Engineer: The target is a DUF3168 domain-containing protein from Mycobacterium, possibly a single domain of it: MTAELLDQDATDAERLIIAWLGPLEYRLATERKSGDPLPMVIVNEITATEDSQQISAYPVVSLHILAATVAEVKTAASRVHRRMLLLARDPLQDIVLSDDSTMSIEWLETLERPHAEYYSDTVKQRIGRYEMGVPFTDTEGE

The starting binder is a nanobody: EVQLVESGGGVVQPGGSLRLSCVASRINLEYNPMAWYRQTPGNQRDWLATIAGGDRTRYADSVKGRFTVSRDNAKNTVYLQMNSLRPEDTALYYCRDIKKQYWGQGTLVTVSS

Here is the predicted structure of the unmutated complex.
């Protein structure tokens, strides 16, 4: 799966988190298509607020970790969550996106640690939810 | 509710220095991301500096090297040290709790001969 197809309709927050999770080498997408191989992580922005002066955005992302077995989904969820915690502990770093642009976050919090949720009899799922602050882009080198 | 109160503004000559303070109440600043902004009449607020968890900092290019953001958790206070001030630094300066989205009411800095 190439990043171009995954990014076509993705929000900025989804693209940022997909780029951040890339080193884990799971399939990353904003939706699961029929037949997509497992394990994979689906990244969805489920809400976002902005302040009235458009200084920052406050997206909430839901990470849906899918795998064929309970053991696999627990391992993947633990790795994903630990990687999200690294982002929370090192804010303001530049994250390089698939189009070579950069984004950063100001902060990140765990709203829901990855937990089991039913998906189907044959696909096991864990869902985590995270809120973050993302600054609107400034032009560097004015 | 969180309350942020800026102070330390005033009139200073070009090349001078000022230290702004932002005192927070009802919030533990230990890991809260805080930022400084400034605004001139008729314009949007400009971001200047952020201090985040682990005391990591980031600055706008227009102030990098001249302004320093810091905090004192014991006093629940964030500072903006402003050096080498220029007339274009004249503005109303605000601190902000980025996560809770609170603003202070601002402190005026005037840089003039």
């Amino acid at each position: 799966m190439t990043a171009e197809l995954l990014d076509q309709d993705a929000t900025d927050a989804e693209r940022l988190i997909i780029a951040w999770l890339g080193p884990l080498e799971y399939r990353l997408a904003t939706e699961r298509k029929s037949g997509d191989p497992l394990p994979m992580v689906i990244v969805n922005e489920i809400t976002a607020t902005e302040d009235s002066q458009q200084i920052s955005a406050y997206p909430v992302v839901s990470l849906h970790i899918l795998a064929a077995t309970v053991a696999e989904v627990k391992t993947a969820a633990s790795r994903v969550h630990r990687r999200m915690l690294l982002l929370a502990r090192d804010p303001l770093q530049d994250i390089v996106l698939s189009d070579d642009s950069t984004m950063s976050i100001e902060w990140l919090e765990t709203l829901e640690r990855p937990h089991a949720e039913y998906y189907s009899d044959t696909v096991k799922q864990r869902i985590g939810r995270y809120e973050m602050g993302v600054p609107f882009t400034d032009t560097e080198g004015e | 509710e969180v309350q942020l109160v800026e102070s330390g503004g005033g009139v200073v000559q070009p090349g001078g220095s000022l230290r702004l303070s932002c005192v927070a109440s009802r919030i533990n600043l230990e890991y809260n991301p805080m930022a400084w902004y400034r605004q001139t009449p008729g314009n949007q607020r400009d971001w200047l500096a952020t201090i985040a968890g682990g005391d990591r900092t980031r600055y706008a290019d227009s102030v990098k090297g001249r302004f320093t953001v810091s905090r004192d958790n014991a006093k629940n206070t964030v500072y903006l040290q402003m050096n080498s001030l220029r007339p274009e630094d004249t503005a109303l300066y605000y601190c902000r709790d980025i996560k809770k989205q609170y603003w202070g009411q601002g402190t005026l800095v005037t840089v003039s001969s």

Where does it sit?

Analyst: Its CDR2 lies against a target loop bearing D90, P91, L92 and D94. CDR1 and CDR3 meet strands carrying the target's Y58, E106, W107 and E109, while CDR3 and the framework reach another target loop around D51 and I55. All the structures and outcomes we discuss are computed, not measured.

Engineer: Each candidate is compared with the parent, the best design so far. What about T50P, in CDR2, where threonine rests against target L92?

Analyst: It is disfavored by the calculation, and no reliable pose emerges. Proline removes a backbone NH and restricts the chain, which may distort the strand supporting CDR2.

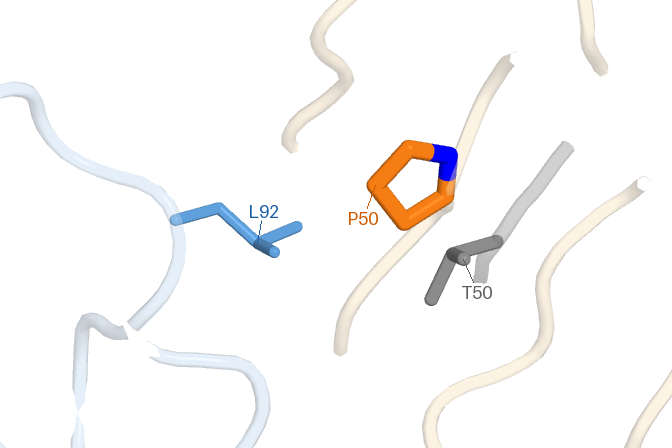
T50P is shown near target L92, with the old side chain gray, the new one orange and target residues blue. Each close-up shows one of several predicted models, with close polar atoms joined by dashes; only those that persist from model to model count as bonds in the text.

Engineer: And G54Y? That CDR2 glycine has no steady contact with the target.

Analyst: This candidate is a better predicted binder and becomes the parent. The tyrosine lies against target R89, probably adding buried surface where glycine has no side chain to offer.

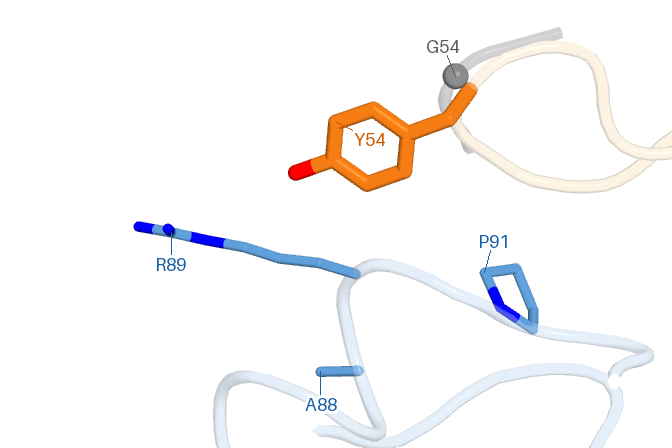
G54Y is shown with target A88, R89 and P91.

Engineer: Consider R56K+R58K, also in CDR2. R56 pairs with target D90 and touches P91. R58 pairs with target D94, touches L92, and hydrogen-bonds to S104 and the L92 backbone.

Analyst: The pair is expected to enhance affinity and is carried forward. Both salt bridges survive, K56 lies against target D90 and P91, and binder R96 gains contact with target I55. K58 still touches target L92 but lacks the hydrogen bonds. Lysine may fit this acidic loop more easily, though neither substitution can be credited alone.

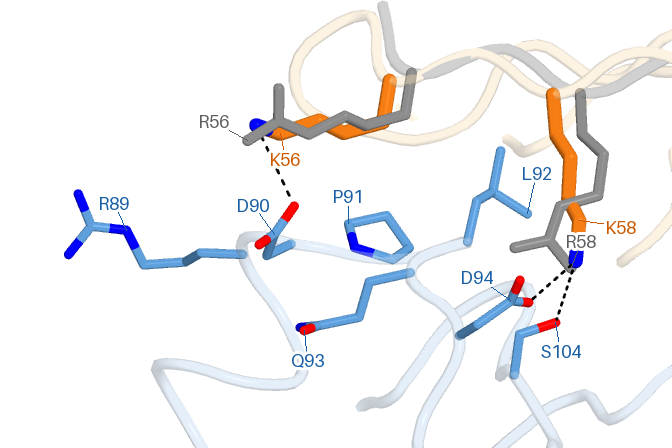
R56K+R58K is shown with target D90, P91, L92, D94 and S104.

Engineer: In CDR1, P33 sits against target W107. What does P33D do?

Analyst: It is strongly disfavored by the calculation, with no dependable placement on the target. Proline rings stack well on tryptophan, and a carboxylate is probably costly to bury there.

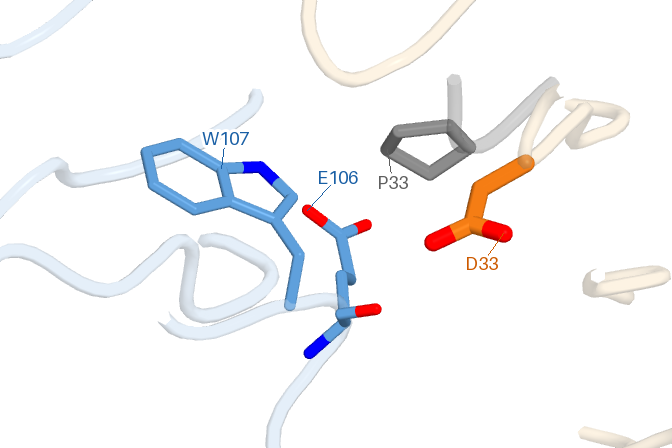
P33D is shown beside target E106 and W107.

Engineer: Take E30R+G53P+K56R+I98P. E30 has no stable contact, G53 grazes target P91, and K56 meets target D90 and P91. In CDR3, I98 touches target E106 and makes a backbone hydrogen bond to target Y58.

Analyst: That is a poorer predicted binder. R30 and P53 find no steady partner, while R56 keeps the salt bridge. P98 retains the old contacts and adds target W107. Binder T50 gains target E106 and binder R45 gains target I55, but binder A52, Y54 and R96 lose their packing with target P91, R89 and I55, respectively. Those losses may outweigh the gains.

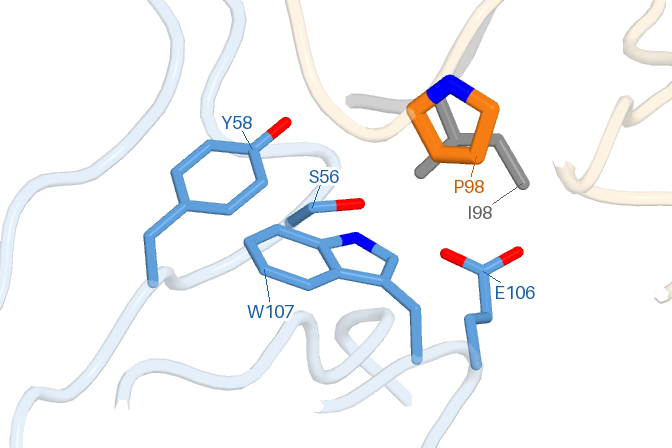
I98P is shown with target S56, Y58, E106 and W107.

Engineer: How about T50P+Y54V+K56V+K99L? The first three positions cover target L92, R89, D90 and P91. K99, in CDR3, lies on target W107 and pairs with E109.

Analyst: It is far inferior by the score, and its pose is uncertain. Removing two salt-bridging lysines and the tyrosine ring could hurt, as could the proline already disfavored alone. Their effects cannot be separated.

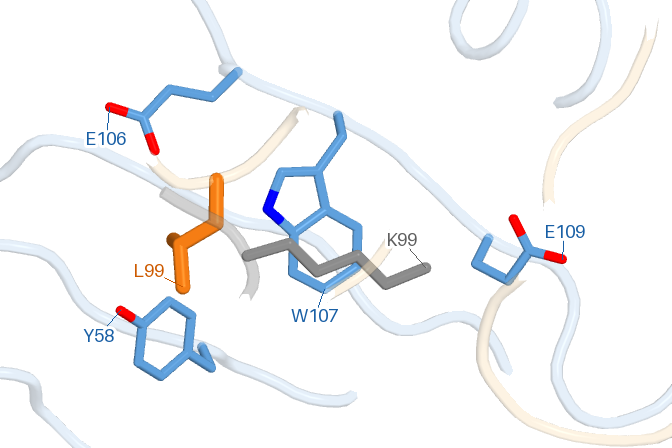
K99L is shown with target Y58, E106, W107 and E109.

Engineer: Q101, in CDR3, touches target D51 and Y58. What happens with Q101R?

Analyst: Predicted binding is about unchanged, so the parent stays. Arginine keeps target Y58 and hydrogen-bonds to target T49 but gives up the D51 contact, plausibly an even trade.

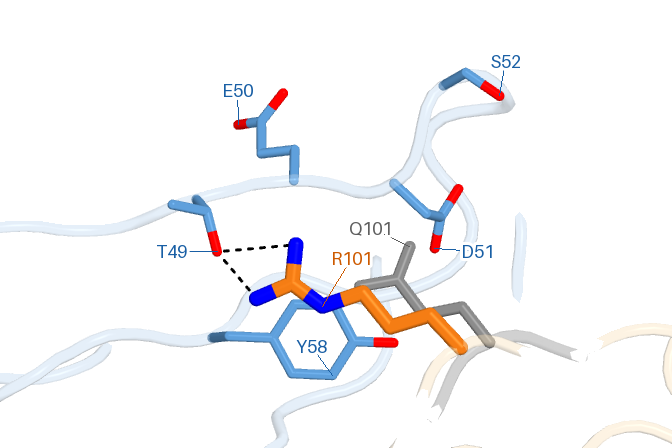
Q101R is shown with target T49, D51 and Y58.

Engineer: Now G53L+Y54S+K56R+R96E. The CDR2 positions border target R89, D90 and P91. R96, in CDR3, forms a salt bridge with target D51 and touches I55.

Analyst: This set is expected to reduce affinity greatly. No convincing complex is modelled. Glutamate facing target D51 would turn attraction into repulsion, making R96E a reasonable suspect, although the CDR2 substitutions may contribute.

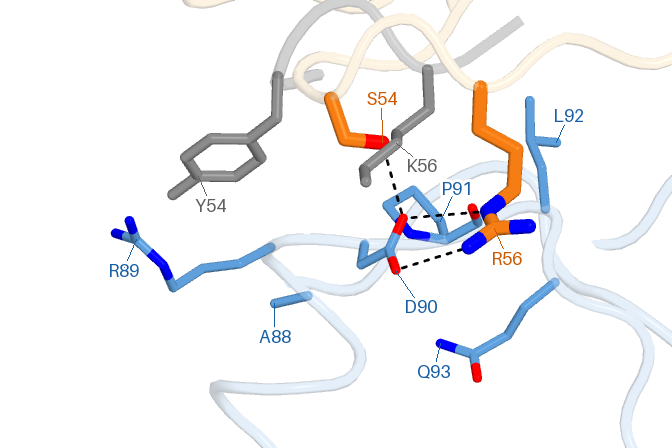
Y54S+K56R is shown with target R89, D90, P91 and L92.

Engineer: What about P33N, a neutral replacement for the proline on target W107?

Analyst: It is a much poorer predicted binder. Asparagine hydrogen-bonds to the backbone of target E106 but loses W107. Binder A52 and K56 also come away from target P91, and binder R96 from target I55. Charge alone therefore seems not to explain P33D: the proline's packing and rigidity may position the wider interface.

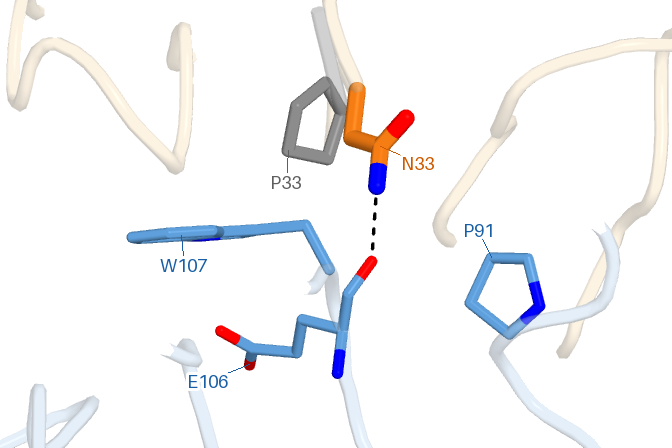
P33N is shown with target P91, E106 and W107.

Engineer: And P33L+R96Y, changing the residues that meet target W107 on one side and D51 and I55 on the other?

Analyst: The calculation disfavors it heavily and yields no trustworthy pose. Leucine is nonpolar but lacks proline's ring, and tyrosine cannot form the salt bridge. Either could be responsible.

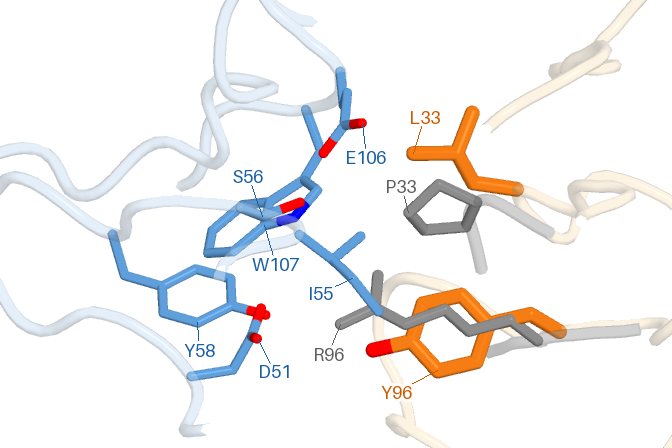
P33L+R96Y is shown with target D51, I55, Y58 and W107.

Engineer: G53F+K56I+T57V+K58V lies entirely in CDR2. G53 and T57 only brush target P91 and L92, while the lysines lie along that loop and pair with target D90 and D94.

Analyst: By the score it is far inferior, with no settled binding geometry. Hydrophobic side chains would leave both target aspartates without their partners, and phenylalanine may crowd the loop.

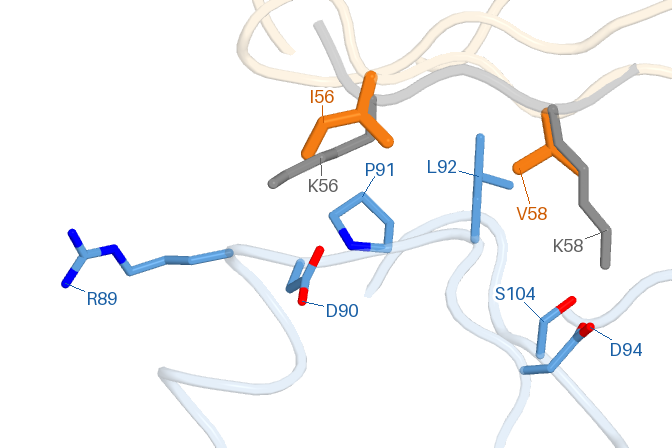
K56I+K58V is laid onto the parent's pose near target D90, P91, L92 and D94.

Engineer: P33F+K99Y puts aromatics at two positions touching target W107, where K99 also pairs with target E109. How does it fare?

Analyst: A large reduction in affinity is expected, and the binder cannot be placed with confidence. The rings may be too bulky around the tryptophan, and tyrosine offers no charge to target E109.

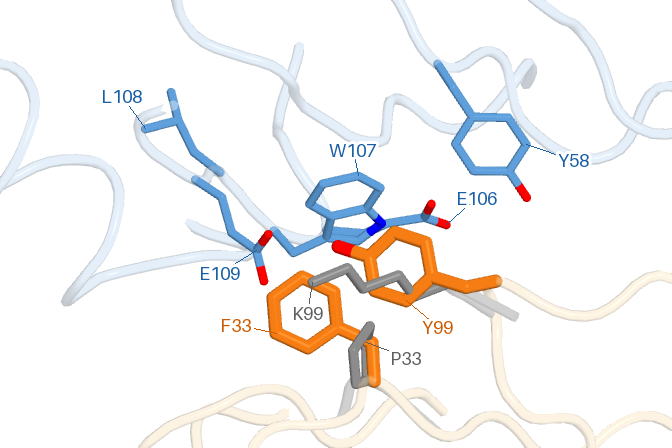
P33F+K99Y is overlaid on the parent's pose beside target E106, W107 and E109.

Engineer: What about E30R+Y31N+G53P+Q101R? Neither CDR1 residue has a steady contact, G53 skims target P91, and Q101 touches target D51 and Y58.

Analyst: This candidate is favored by the calculation and becomes the parent. P53 nestles against target P91 and W107, and R101 hydrogen-bonds to target T49 while keeping Y58. R30 and N31 make no lasting contact, and binder R96 loses target I55. The new proline packing may help, but it is absent in the earlier combination containing G53P, and Q101R alone is neutral. The gain belongs to the set.

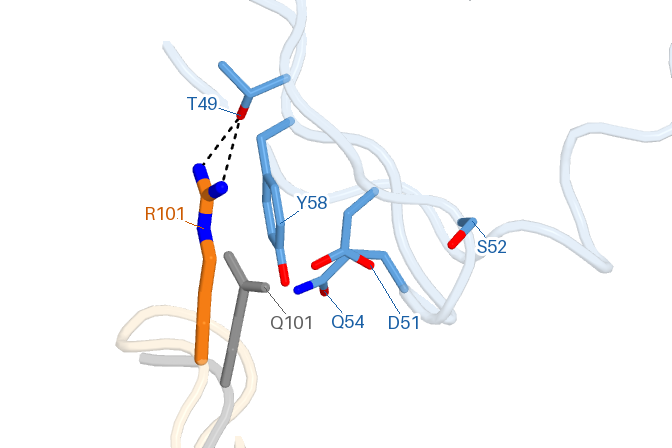
Q101R is shown with target T49, D51, S52, Q54 and Y58.

Engineer: Take N32L+I98A. N32, in CDR1, has no regular target partner. I98 touches target E106 and bonds through its backbone to target Y58.

Analyst: It is inferior by the score. Alanine keeps the backbone bond but loses target E106, and binder P53 leaves target W107, although framework W47 picks up target T137. Alanine may be too small here, but N32L could also matter.

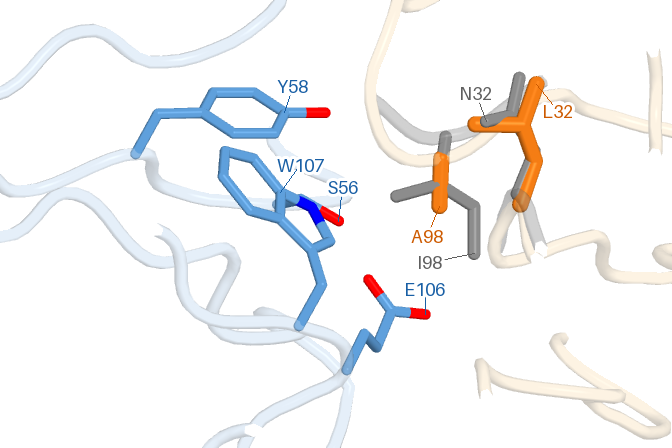
N32L+I98A is shown with target S56, Y58, E106 and W107.

Engineer: And K58Q? That lysine lies on target L92 and pairs with D94.

Analyst: The substitution is expected to reduce affinity. Glutamine loses the salt bridge and only grazes target L92, suggesting that positive charge holds this position against the loop.

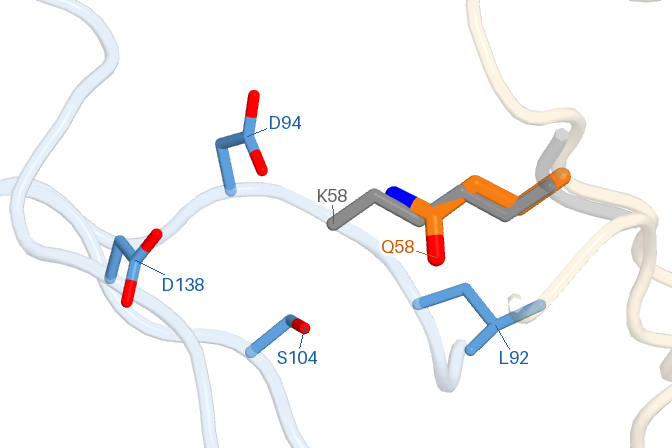
K58Q is shown with target L92, D94, S104 and D138.

Engineer: K100, in CDR3, makes no steady target contact. What does K100D do?

Analyst: It is superior by the score and is kept. Aspartate has no steady contact either, but binder R96 regains target I55 and adds a hydrogen bond to target S56. Direct contacts do not explain the result; the charge reversal may help settle a CDR3 rich in positive residues.

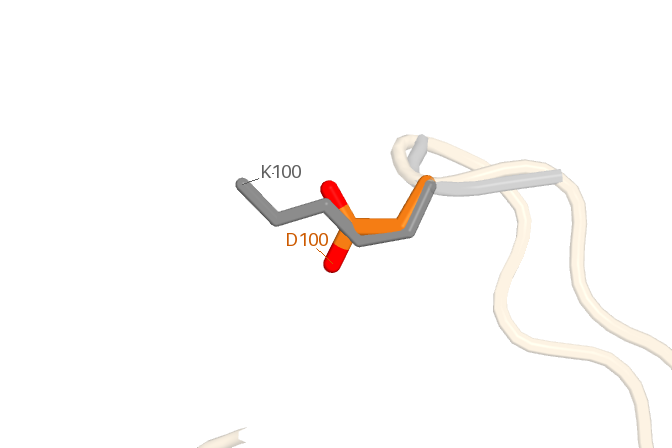
K100D is shown with no target residue near enough to draw.

Engineer: What about R96K? The arginine now pairs with target D51, touches I55 and hydrogen-bonds to S56 and Y58.

Analyst: That makes a poorer predicted binder. Lysine retains only the salt bridge. Charge seems insufficient here, probably because arginine's broad guanidinium group can reach several partners at once.

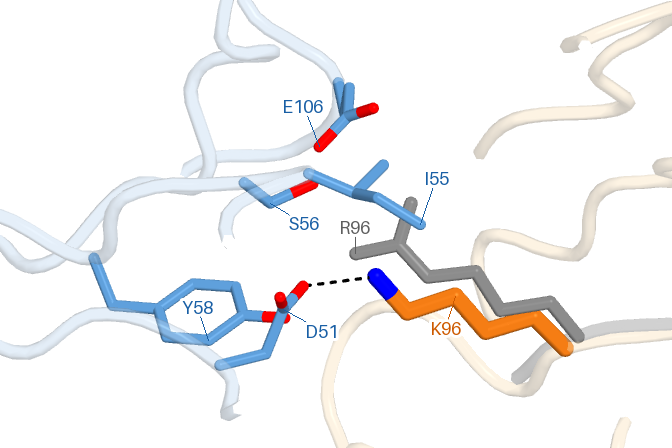
R96K is shown with target D51, I55, S56 and Y58.

Engineer: Which design is best overall?

Analyst: The one carrying E30R+Y31N+G53P+G54Y+R56K+R58K+K100D+Q101R. It is a far better predicted binder than the start, with a confidently modelled interface. Its sequence is: EVQLVESGGGVVQPGGSLRLSCVASRINLRNNPMAWYRQTPGNQRDWLATIAPYDKTKYADSVKGRFTVSRDNAKNTVYLQMNSLRPEDTALYYCRDIKDRYWGQGTLVTVSS

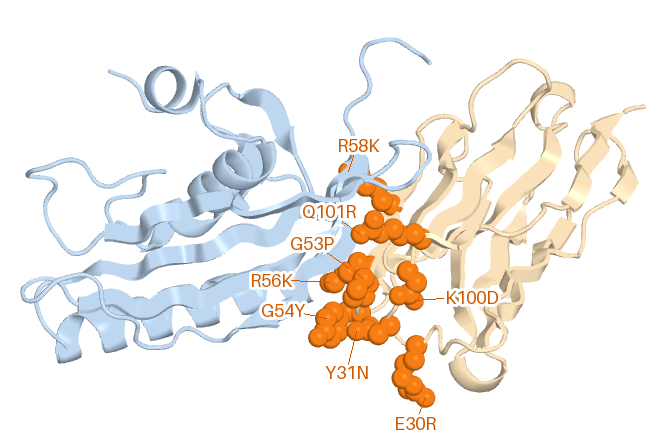
The final complex is shown with the target pale blue, the binder pale orange and side chains that differ from the start as orange spheres.

Engineer: So what does this target want from a binder?

Analyst: The predictions favor positive side chains facing its acidic residues: binder K56 at target D90, K58 at D94, R96 at D51 and K99 at E109. Lysine is preferred at binder positions 56 and 58, taken together, and arginine at 96, where it also supplies hydrogen bonds. The case for K99 rests on its contacts and on combined substitutions. Positive charge is not favored everywhere, since aspartate is preferred at binder position 100.

They also favor close packing, with binder P33 on target W107 and binder Y54 on target R89. With less direct support, binder P53 fits against target P91 and W107, binder I98 against target E106, and binder R101 reaches target T49 and Y58. Framework Y37 and W103 cover target I55, though neither is varied.

The calculation argues against replacing binder P33, putting proline at 50, removing the charge at 58 or shortening R96 to lysine. Combinations that trade the salt-bridging residues for hydrophobic, aromatic or acidic ones are all strongly disfavored.